# Review of a minibinder against a PIN-family toxin component

The target is a putative toxin-antitoxin system toxin component, PIN family, from an Armatimonadota bacterium; the sequence shown may be one domain of it.

Target sequence: MPQRVVFDSNVIISAIGWGGKPRQCLSLAQDGKVHGLTCSAILDEVHQKLIQKLRFSTDRAQRYIEALREFLEVISTTGEVKGVCKDPKDEAVLECAVLGKASYLVTGDRDHLLPIREFRGILIVSPAEFLRILESDST

Starting binder sequence: RELSNEEVDALMDIYAPIAMNFTKERGLVHAFKKAALEKGIKDGYLNPAEGPTPEEIEFTPESARAALSDVNTMDELLAFMKSLENQ

In silico complex, binder last:
């Protein structure tokens, strides 16, 4: 069965604007090699960053969100994961992974998410770590 | 005055193809990817500890727009393109 994976917003933004290891991770979901998961909180943050950081028009940003929805399963969150993180958007990402039954959360957030390393059976890994894990498992 | 996102987006529809064509015609694709990598690291979207390389950066309209995200005028575009030649 393919691994179930959540990508945080910065991994998605990096994949869109630069490529690299974040793009390789996202492409695994796009190609169906992993089961990509997301939620409205993550997609809203991606939409905001495309506009605010990359200066995309609203229409261009919306087209990227629609493309992401074509291959990421949107998980409905309930707000039940609280008090775990200082930052509510990090809590939303963790809740998405919990409710989506993810095995992995892929993030570059060295300050808040990566130090957790594991949450309720979910492994929190960098893009490089995730790619190395999948290379091992392909055998 | 600050440009709206719609104005910036329209400028990038003009500037990104100019920069990409200049880059290709001068054999500067590696220099472009290096500049884009450095900006991605500076802006916090690429992690230097993960060892990204210029070759991992795709040469696409999206990466050109990201590399040019601080460019708002033709003079700034020309300075960017000149900087690629100086690598």
């Amino acid at each position: 069965m393919p691994q179930r994976v959540v990508f945080d917003s910065n991994v998605i933004i990096s994949a869109i604007g630069w490529g690299g290891k974040p793009r390789q991770c996202l492409s695994l979901a796009q190609d169906g090699k992993v089961h990509g998961l997301t939620c409205s909180a993550i997609l809203d943050e991606v939409h905001q960053k495309l506009i605010q950081k990359l200066r995309f028009s609203t229409d261009r940003a919306q087209r990227y969100i629609e493309a992401l929805r074509e291959f990421l399963e949107v998980i409905s969150t309930t707000g039940e994961v609280k008090g775990v993180c200082k930052d509510p958007k990090d809590e939303a990402v963790l809740e998405c992974a919990v409710l989506g039954k993810a095995s992995y959360l892929v993030t570059g957030d060295r300050d808040h998410l990566l130090p957790i390393r594991e949450f309720r059976g979910i492994l929190i890994v960098s893009p490089a770590e995730f790619l190395r894990i999948l290379e091992s498992d392909s055998t | 005055r600050e440009l709206s996102n719609e104005e910036v987006d329209a400028l990038m529809d003009i500037y990104a193809p100019i920069a990409m064509n200049f880059t290709k015609e001068r054999g500067l694709v590696h220099a472009f990817k290096k500049a884009a990598l450095e900006k991605g690291i500076k802006d916090g979207y690429l992690n230097p500890a993960e060892g990204p390389t210029p070759e991992e950066i795709e040469f696409t309209p999206e990466s050109a727009r990201a590399a040019l995200s601080d460019v708002n005028t033709m003079d700034e575009l020309l300075a960017f393109m000149k900087s690629l030649e100086n690598q």

Nothing here was measured: the structures and the effects on binding are all computational predictions.

## 1. A31→S

The first mutant replaces A31, in the binder's second helix, with serine. Should the binder carry A31→S, its affinity for the target is predicted to rise by a large margin. The replacement is kept, and the parent sequence now has S31. Neither alanine nor serine at this position has a steady contact with the target. The modelled changes lie elsewhere: the binder's M12 now packs against the target's R55, and the side chains of the binder's E50 and R65 hydrogen-bond to the backbone of the target's A128 and L54. How a small added hydroxyl group at position 31 would bring these about is not clear from the contacts.

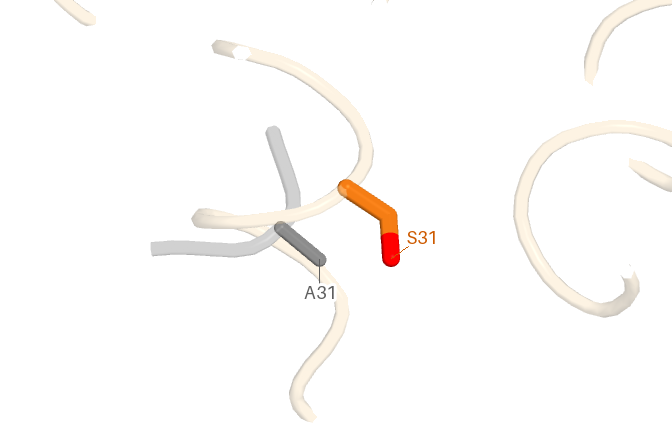
A31→S in close-up, with the old side chain in gray and the new one in orange; target residues would be blue, but none is close enough to be drawn. In every panel, a dashed line is a polar contact in that particular model; a bond that most other predictions lack is treated as absent in the text.

## 2. P52→I + N72→D

This mutant changes two loop positions of the binder, P52 to isoleucine and N72 to aspartate. Versus the parent sequence, it is probably an equally good binder, and neither replacement is carried forward. Position 52 has no steady target contact before or after. At position 72, the asparagine's hydrogen bond to the target's R55 becomes a salt bridge from the aspartate. The negative charge suits an arginine, but asparagine already makes a polar contact there, which may be why little changes. The two replacements were made together, so their separate effects remain unknown.

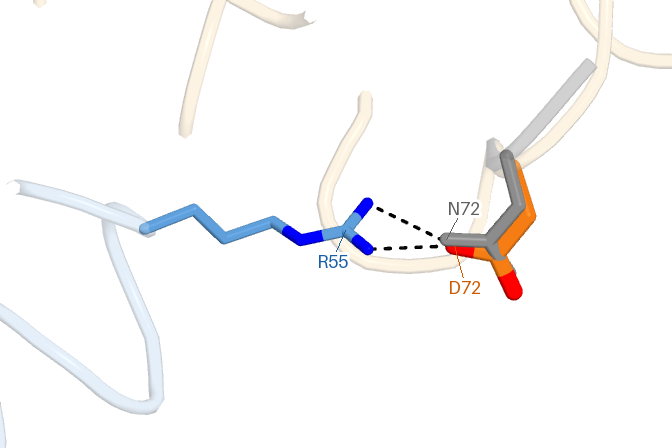
N72→D in close-up, with the target's R55.

## 3. L46→F

Here L46, a binder loop residue that packs against the target's W18, becomes phenylalanine. Following L46→F, predicted binding to the target is greatly reduced, and the parent sequence keeps its leucine. F46 still packs against W18 and also reaches the target's S14, and the binder's S63 gains a backbone-to-backbone hydrogen bond with the target's G17. Against that, the backbone of the binder's Y45 loses its hydrogen bond to S14, and the binder's E50 loses its hydrogen bonds to S126 and to the backbone of A128. The bulkier ring possibly disturbs its neighbors, costing more than its extra contact returns.

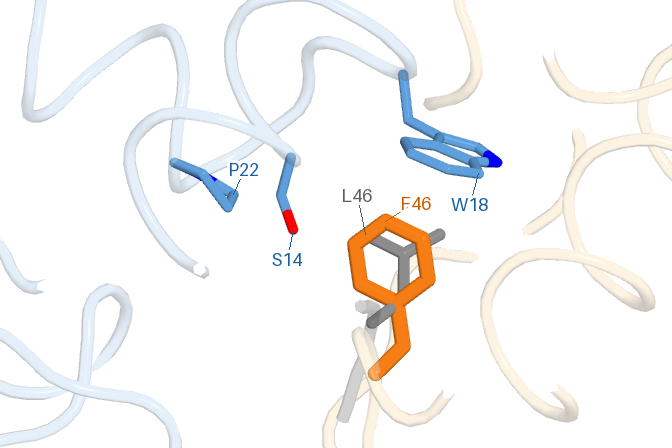
L46→F in close-up, with the target's S14, W18 and P22.

## 4. M12→W

M12 sits in the binder's first helix and packs against the target's R55. This mutant puts tryptophan there. As far as binding the target goes, M12→W is expected to be strongly detrimental, and methionine stays. The model finds no placement of this mutant that it trusts, so no new contacts can be compared with the old one. One plausible reason is size: tryptophan is much bulkier than methionine and may not fit the space beside R55.

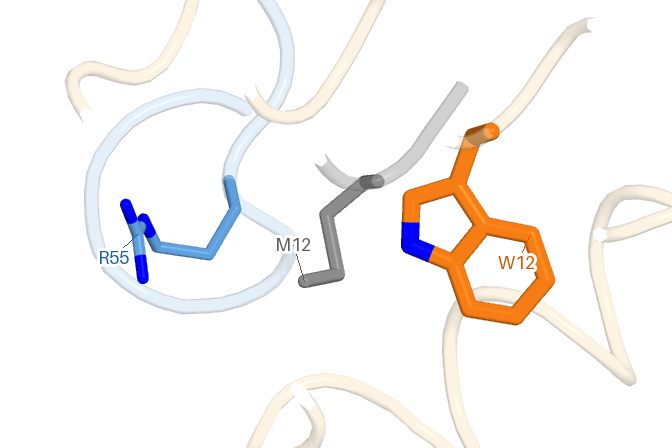
M12→W in close-up, with the target's R55.

## 5. E58→D

E58 is a binder loop residue beside the target's R23, and aspartate replaces it here. With E58→D, the affinity of the binder for the target is predicted to stay about where it was, and the parent sequence is left unchanged. Glutamate forms a salt bridge with R23, packs against G19 and R23, and shares a backbone-to-backbone hydrogen bond with W18. Aspartate keeps the salt bridge and the backbone bond but gives up the packing. Retaining the negative charge next to an arginine probably matters more here than the side chain's length.

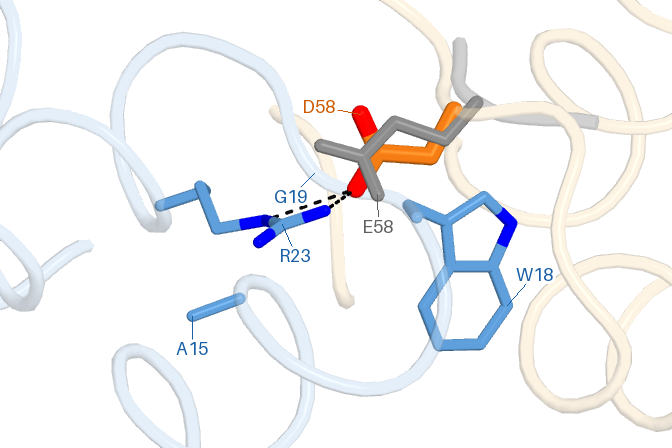
E58→D in close-up, with the target's A15, W18, G19 and R23.

## 6. Y45→Q

Y45, in a binder loop, lies against the target's N10, I13, W18 and K53, while its backbone hydrogen-bonds to S14. The mutant has glutamine instead. Should the binder carry Y45→Q, its affinity for the target is predicted to fall, so tyrosine remains. Glutamine keeps the backbone bond and still touches I13, W18 and K53, but not N10. Farther along, the binder's N47 no longer packs against the target's R110, and its E50 loses both its packing on A128 and its hydrogen bond to that residue's backbone. Glutamine has no aromatic ring to offer this partly greasy surface, a likely contributor to the loss.

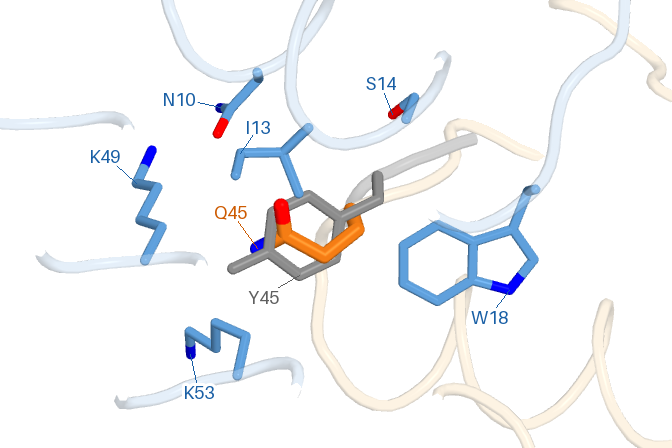
Y45→Q in close-up, with the target's N10, I13, S14, W18, K49 and K53.

## 7. A36→W + I57→W

Two tryptophans enter together, one at A36 in the binder's second helix and one at I57 in a loop. Versus the parent sequence, this mutant is probably a much weaker binder, and neither replacement is kept. W36 retains the backbone hydrogen bond to the target's W18, packs against that residue, and adds a side-chain hydrogen bond to the backbone of G17. W57, however, has no steady contact, whereas I57 packed against W18. The binder's E50 gains contacts with the target's K21 and P127, but its N5 leaves I51, its N47 leaves R110, and its E56 loses a backbone bond with G20. Added bulk may be disruptive here, though the pair cannot show which tryptophan is responsible.

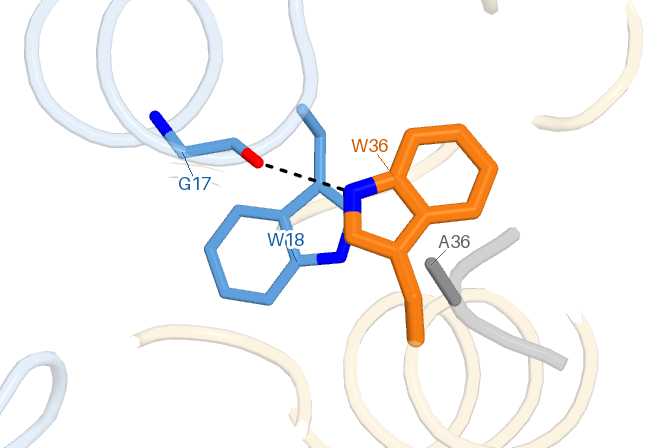
A36→W in close-up, with the target's G17 and W18.

## 8. T73→S

T73 lies in a binder loop with no steady target contact, and serine takes its place in this mutant. Following T73→S, predicted binding to the target is essentially unaltered, and the parent sequence keeps threonine. Serine makes no steady contact either. Exchanging one small hydroxyl-bearing residue for another, away from the target, plausibly leaves the interface alone.

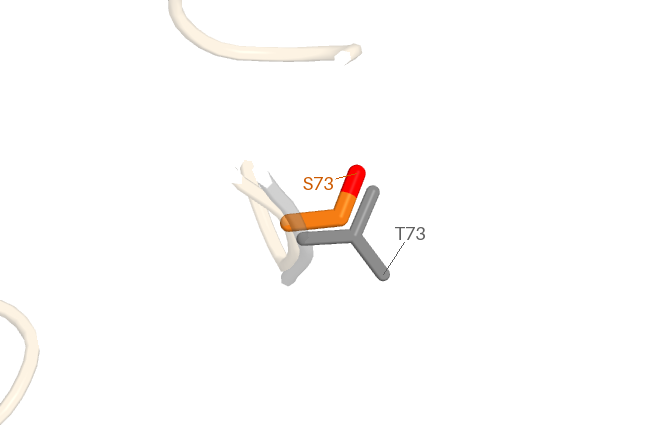
T73→S in close-up; no target residue is close enough to be drawn.

## 9. D9→R + E58→R

This mutant turns two acidic binder residues into arginine: D9 in the first helix and E58 in the loop. As far as binding the target goes, the pair is expected to be strongly detrimental, and both acids stay. D9 forms a salt bridge with the target's R60, hydrogen-bonds to the side chain and backbone of S57, and packs against F56, S57 and R60. E58 pairs with R23. The model gives no trustworthy placement for the mutant. The likely problem is charge, since each new arginine would face a target arginine, but the two effects cannot be separated.

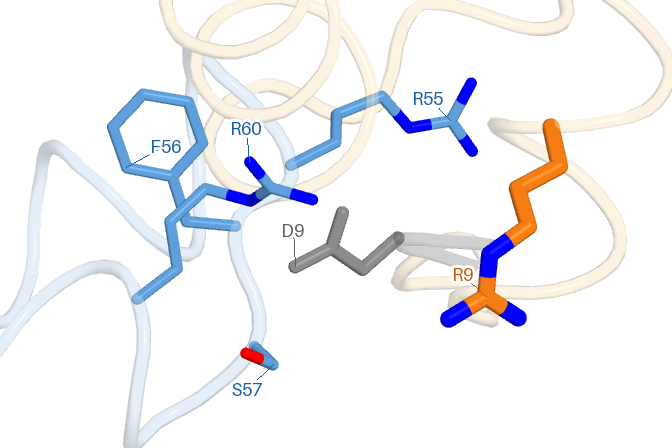
D9→R in close-up, laid onto the parent's pose, with the target's R55, F56, S57 and R60.

## 10. E50→F + E62→Q

E50, in a binder loop, becomes phenylalanine, while E62, in the third helix, becomes glutamine. With this pair, the affinity of the binder for the target is predicted to fall steeply, and neither replacement is adopted. E50 had hydrogen bonds to the target's S126 and to the backbone of A128; F50 loses them and packs against G108, R110, L114 and S126 instead. Q62 keeps E62's packing on I16 and its hydrogen bond to Y64, and also touches G17. Other binder residues gain contacts too: Y45 with K49, N47 with the backbone of G108, and S63 with G17. The lost polar contacts at position 50 are a possible cause, but the pairing leaves this unproven.

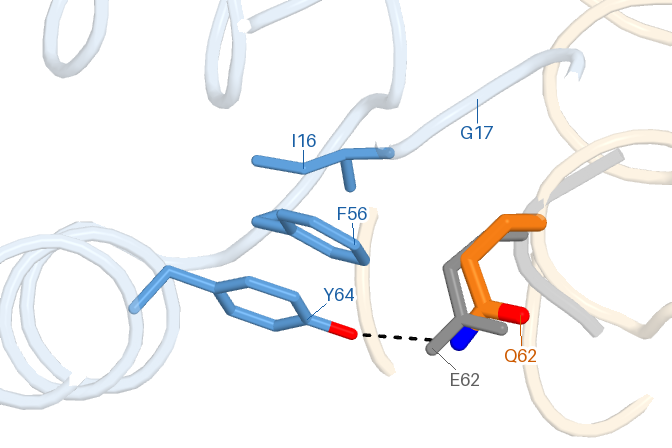
E62→Q in close-up, with the target's I16, G17, F56 and Y64.

## 11. Y15→L + D43→E

Y15 in the binder's first helix becomes leucine, and D43 in the second helix becomes glutamate. Should the binder carry both, its affinity for the target is predicted to rise. Both are carried forward, joining S31 in the parent sequence. Neither original residue has a steady target contact, and L15 has none either. E43 comes just close enough to graze the target's W18 and K53. A longer acidic side chain near a lysine could help a little, but the contact is faint, and the contribution of each replacement is unknown.

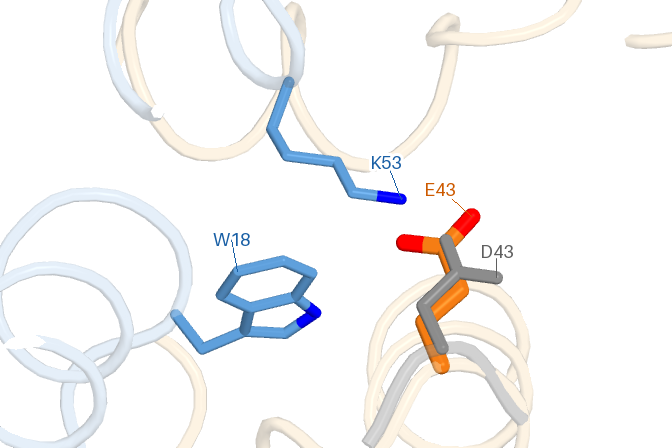
D43→E in close-up, with the target's W18 and K53.

## 12. L78→E

L78 is in the binder's fourth helix, and the mutant carries glutamate there. Versus the parent sequence, it is probably an equally good binder, and leucine is retained. Neither residue has a steady target contact. Even a change from greasy to charged appears to matter little at this distance from the interface.

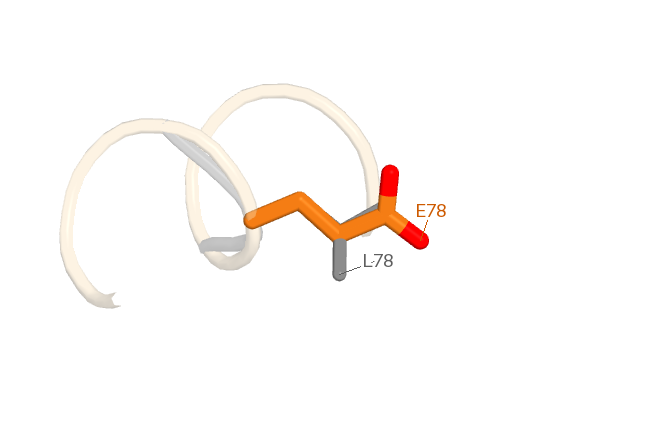
L78→E in close-up; no target residue is close enough to be drawn.

## 13. M12→I + L46→F

This mutant joins isoleucine at M12, in the binder's first helix, with phenylalanine at L46, in the loop. Following the two replacements, predicted binding to the target is greatly reduced, and the parent sequence keeps both original residues. M12 had packed against the target's R55 and L46 against W18; the model now offers no reliable placement in which to look for substitutes. L46→F was also predicted to be very harmful alone, so its bulk may account for much of the loss. What isoleucine does at position 12 cannot be told from this pair.

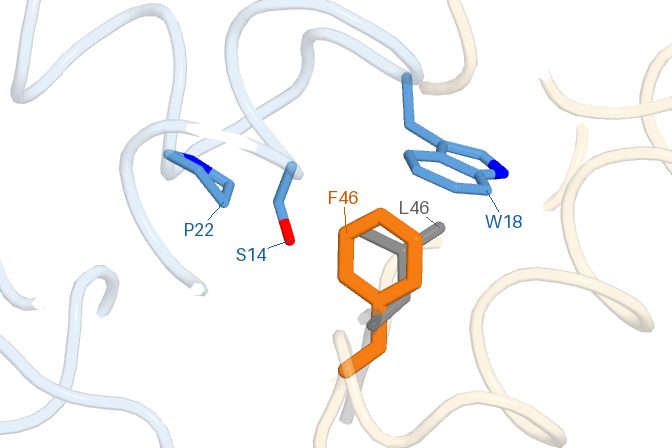
L46→F in close-up, with the target's S14, W18 and P22.

## 14. E6→N

E6, in the binder's first helix, sits at the margin of the contact, and asparagine replaces it here. As far as binding the target goes, E6→N is expected to be about neutral, and glutamate stays. E6 only grazes the target's S57 and T58, and N6 only grazes S57. The neighboring N5 of the binder also stops packing against the target's I51. With so light a contact to begin with, losing the charge probably costs little.

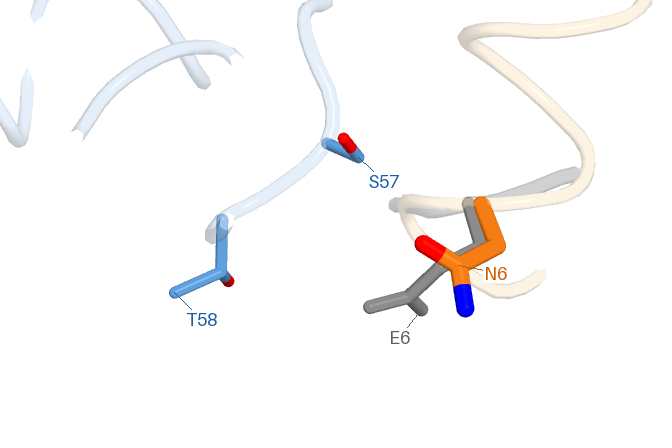
E6→N in close-up, with the target's S57 and T58.

## 15. A36→K + S69→G

Lysine replaces A36 in the binder's second helix, and glycine replaces S69 in a loop. With this pair, the affinity of the binder for the target is predicted to fall steeply, and both original residues remain. A36 hydrogen-bonds through its backbone to the target's W18, while S69 lightly touches K53 and R55. The mutant has no placement the model trusts. Lysine, like the tryptophan tried earlier at position 36, is far larger than alanine, so crowding is a possible reason. Both were tested alongside another replacement, however.

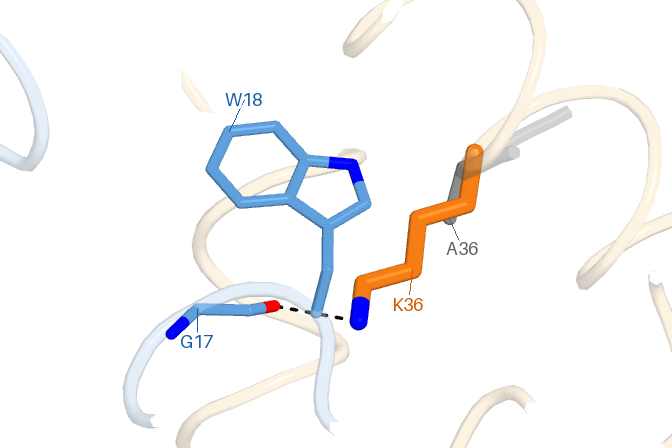
A36→K in close-up, with the target's G17 and W18.

## 16. N47→I + E56→M

Two polar loop residues of the binder become greasy: N47 turns to isoleucine and E56 to methionine. Should the binder carry both, its affinity for the target is predicted to fall sharply, and neither is kept. N47 hydrogen-bonds to and packs against the target's R110. E56 forms a salt bridge with K21 and a backbone-to-backbone hydrogen bond with G20. No dependable placement emerges for the mutant. Isoleucine and methionine cannot replace these side-chain polar contacts with basic residues, which probably hurts, though the share of each is unknown.

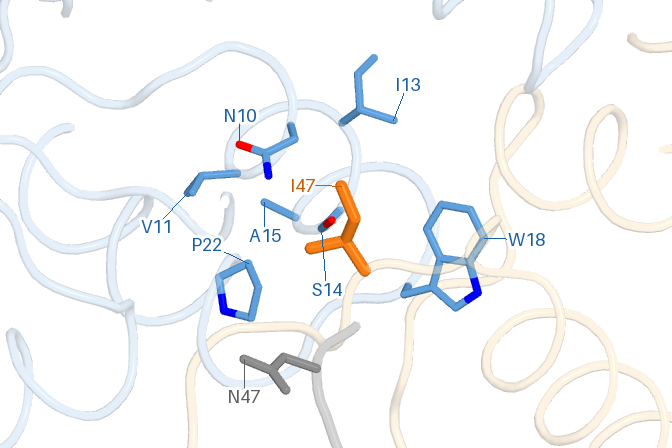
N47→I in close-up, laid onto the parent's pose, with nearby target residues including N10, I13, S14, W18 and P22.

## 17. I57→F

I57, a binder loop residue packed against the target's W18, becomes phenylalanine. Versus the parent sequence, this mutant is probably a much weaker binder, and isoleucine stays. F57 still packs against W18, and the binder's Y45 and P52 gain contacts with K49 and G20. However, the binder's E56 loses both its salt bridge with K21 and its backbone bond with G20, and N5 leaves I51. The larger aromatic side chain may disturb the adjoining loop even while it holds its own contact.

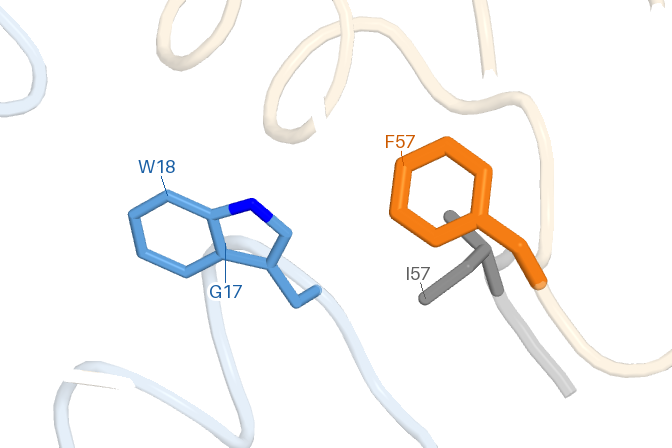
I57→F in close-up, with the target's G17 and W18.

## The design that stands

The best design overall is the parent sequence as it stood after Y15→L + D43→E. It carries A31→S, Y15→L and D43→E, and is predicted to bind far better than the starting sequence.

Final binder sequence: RELSNEEVDALMDILAPIAMNFTKERGLVHSFKKAALEKGIKEGYLNPAEGPTPEEIEFTPESARAALSDVNTMDELLAFMKSLENQ

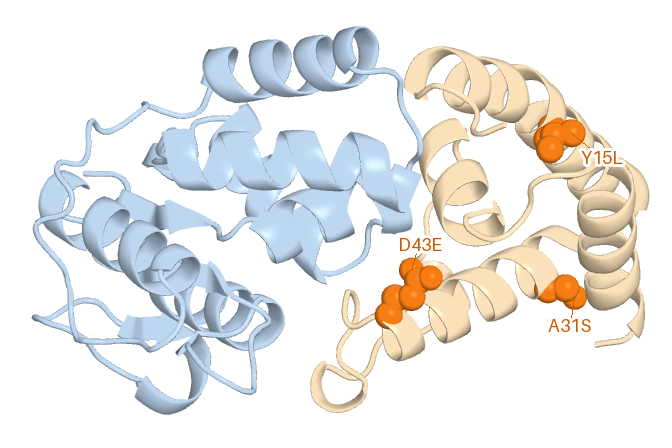
The whole final complex, with the target in pale blue, the binder in pale orange and the side chains that differ from the start as orange spheres.

## What this target wants from a binder

The predictions favor acidic side chains facing the target's basic residues: D9 and D13 toward R60, E56 toward K21, and E58 toward R23. At 58, aspartate serves about as well as glutamate. Reversing the charge at 9 and 58 together is predicted to be very costly, so basic residues are best avoided there.

Around the target's W18, the predictions favor a close fit over sheer bulk. L46 and I57 each do far worse as phenylalanine, even though the ring still touches W18. A36 is best left small, with the caution that its larger replacements were tested only in pairs. Y45 is different: its aromatic ring appears useful, and glutamine is a weaker substitute. M12, against R55, should not become tryptophan; isoleucine remains unresolved.

N47 and E50 supply polar contacts near R110, S126 and A128. Greasy replacements there came only in losing pairs, so keeping these residues polar is sensible rather than proven. N72 can be asparagine or, judging from one pair, probably aspartate.

Positions with little or no contact, such as 6, 73 and 78, tolerate the changes tried. Yet A31→S, and Y15→L with D43→E, bring predicted gains that direct contacts barely explain, so positions away from the interface also deserve testing.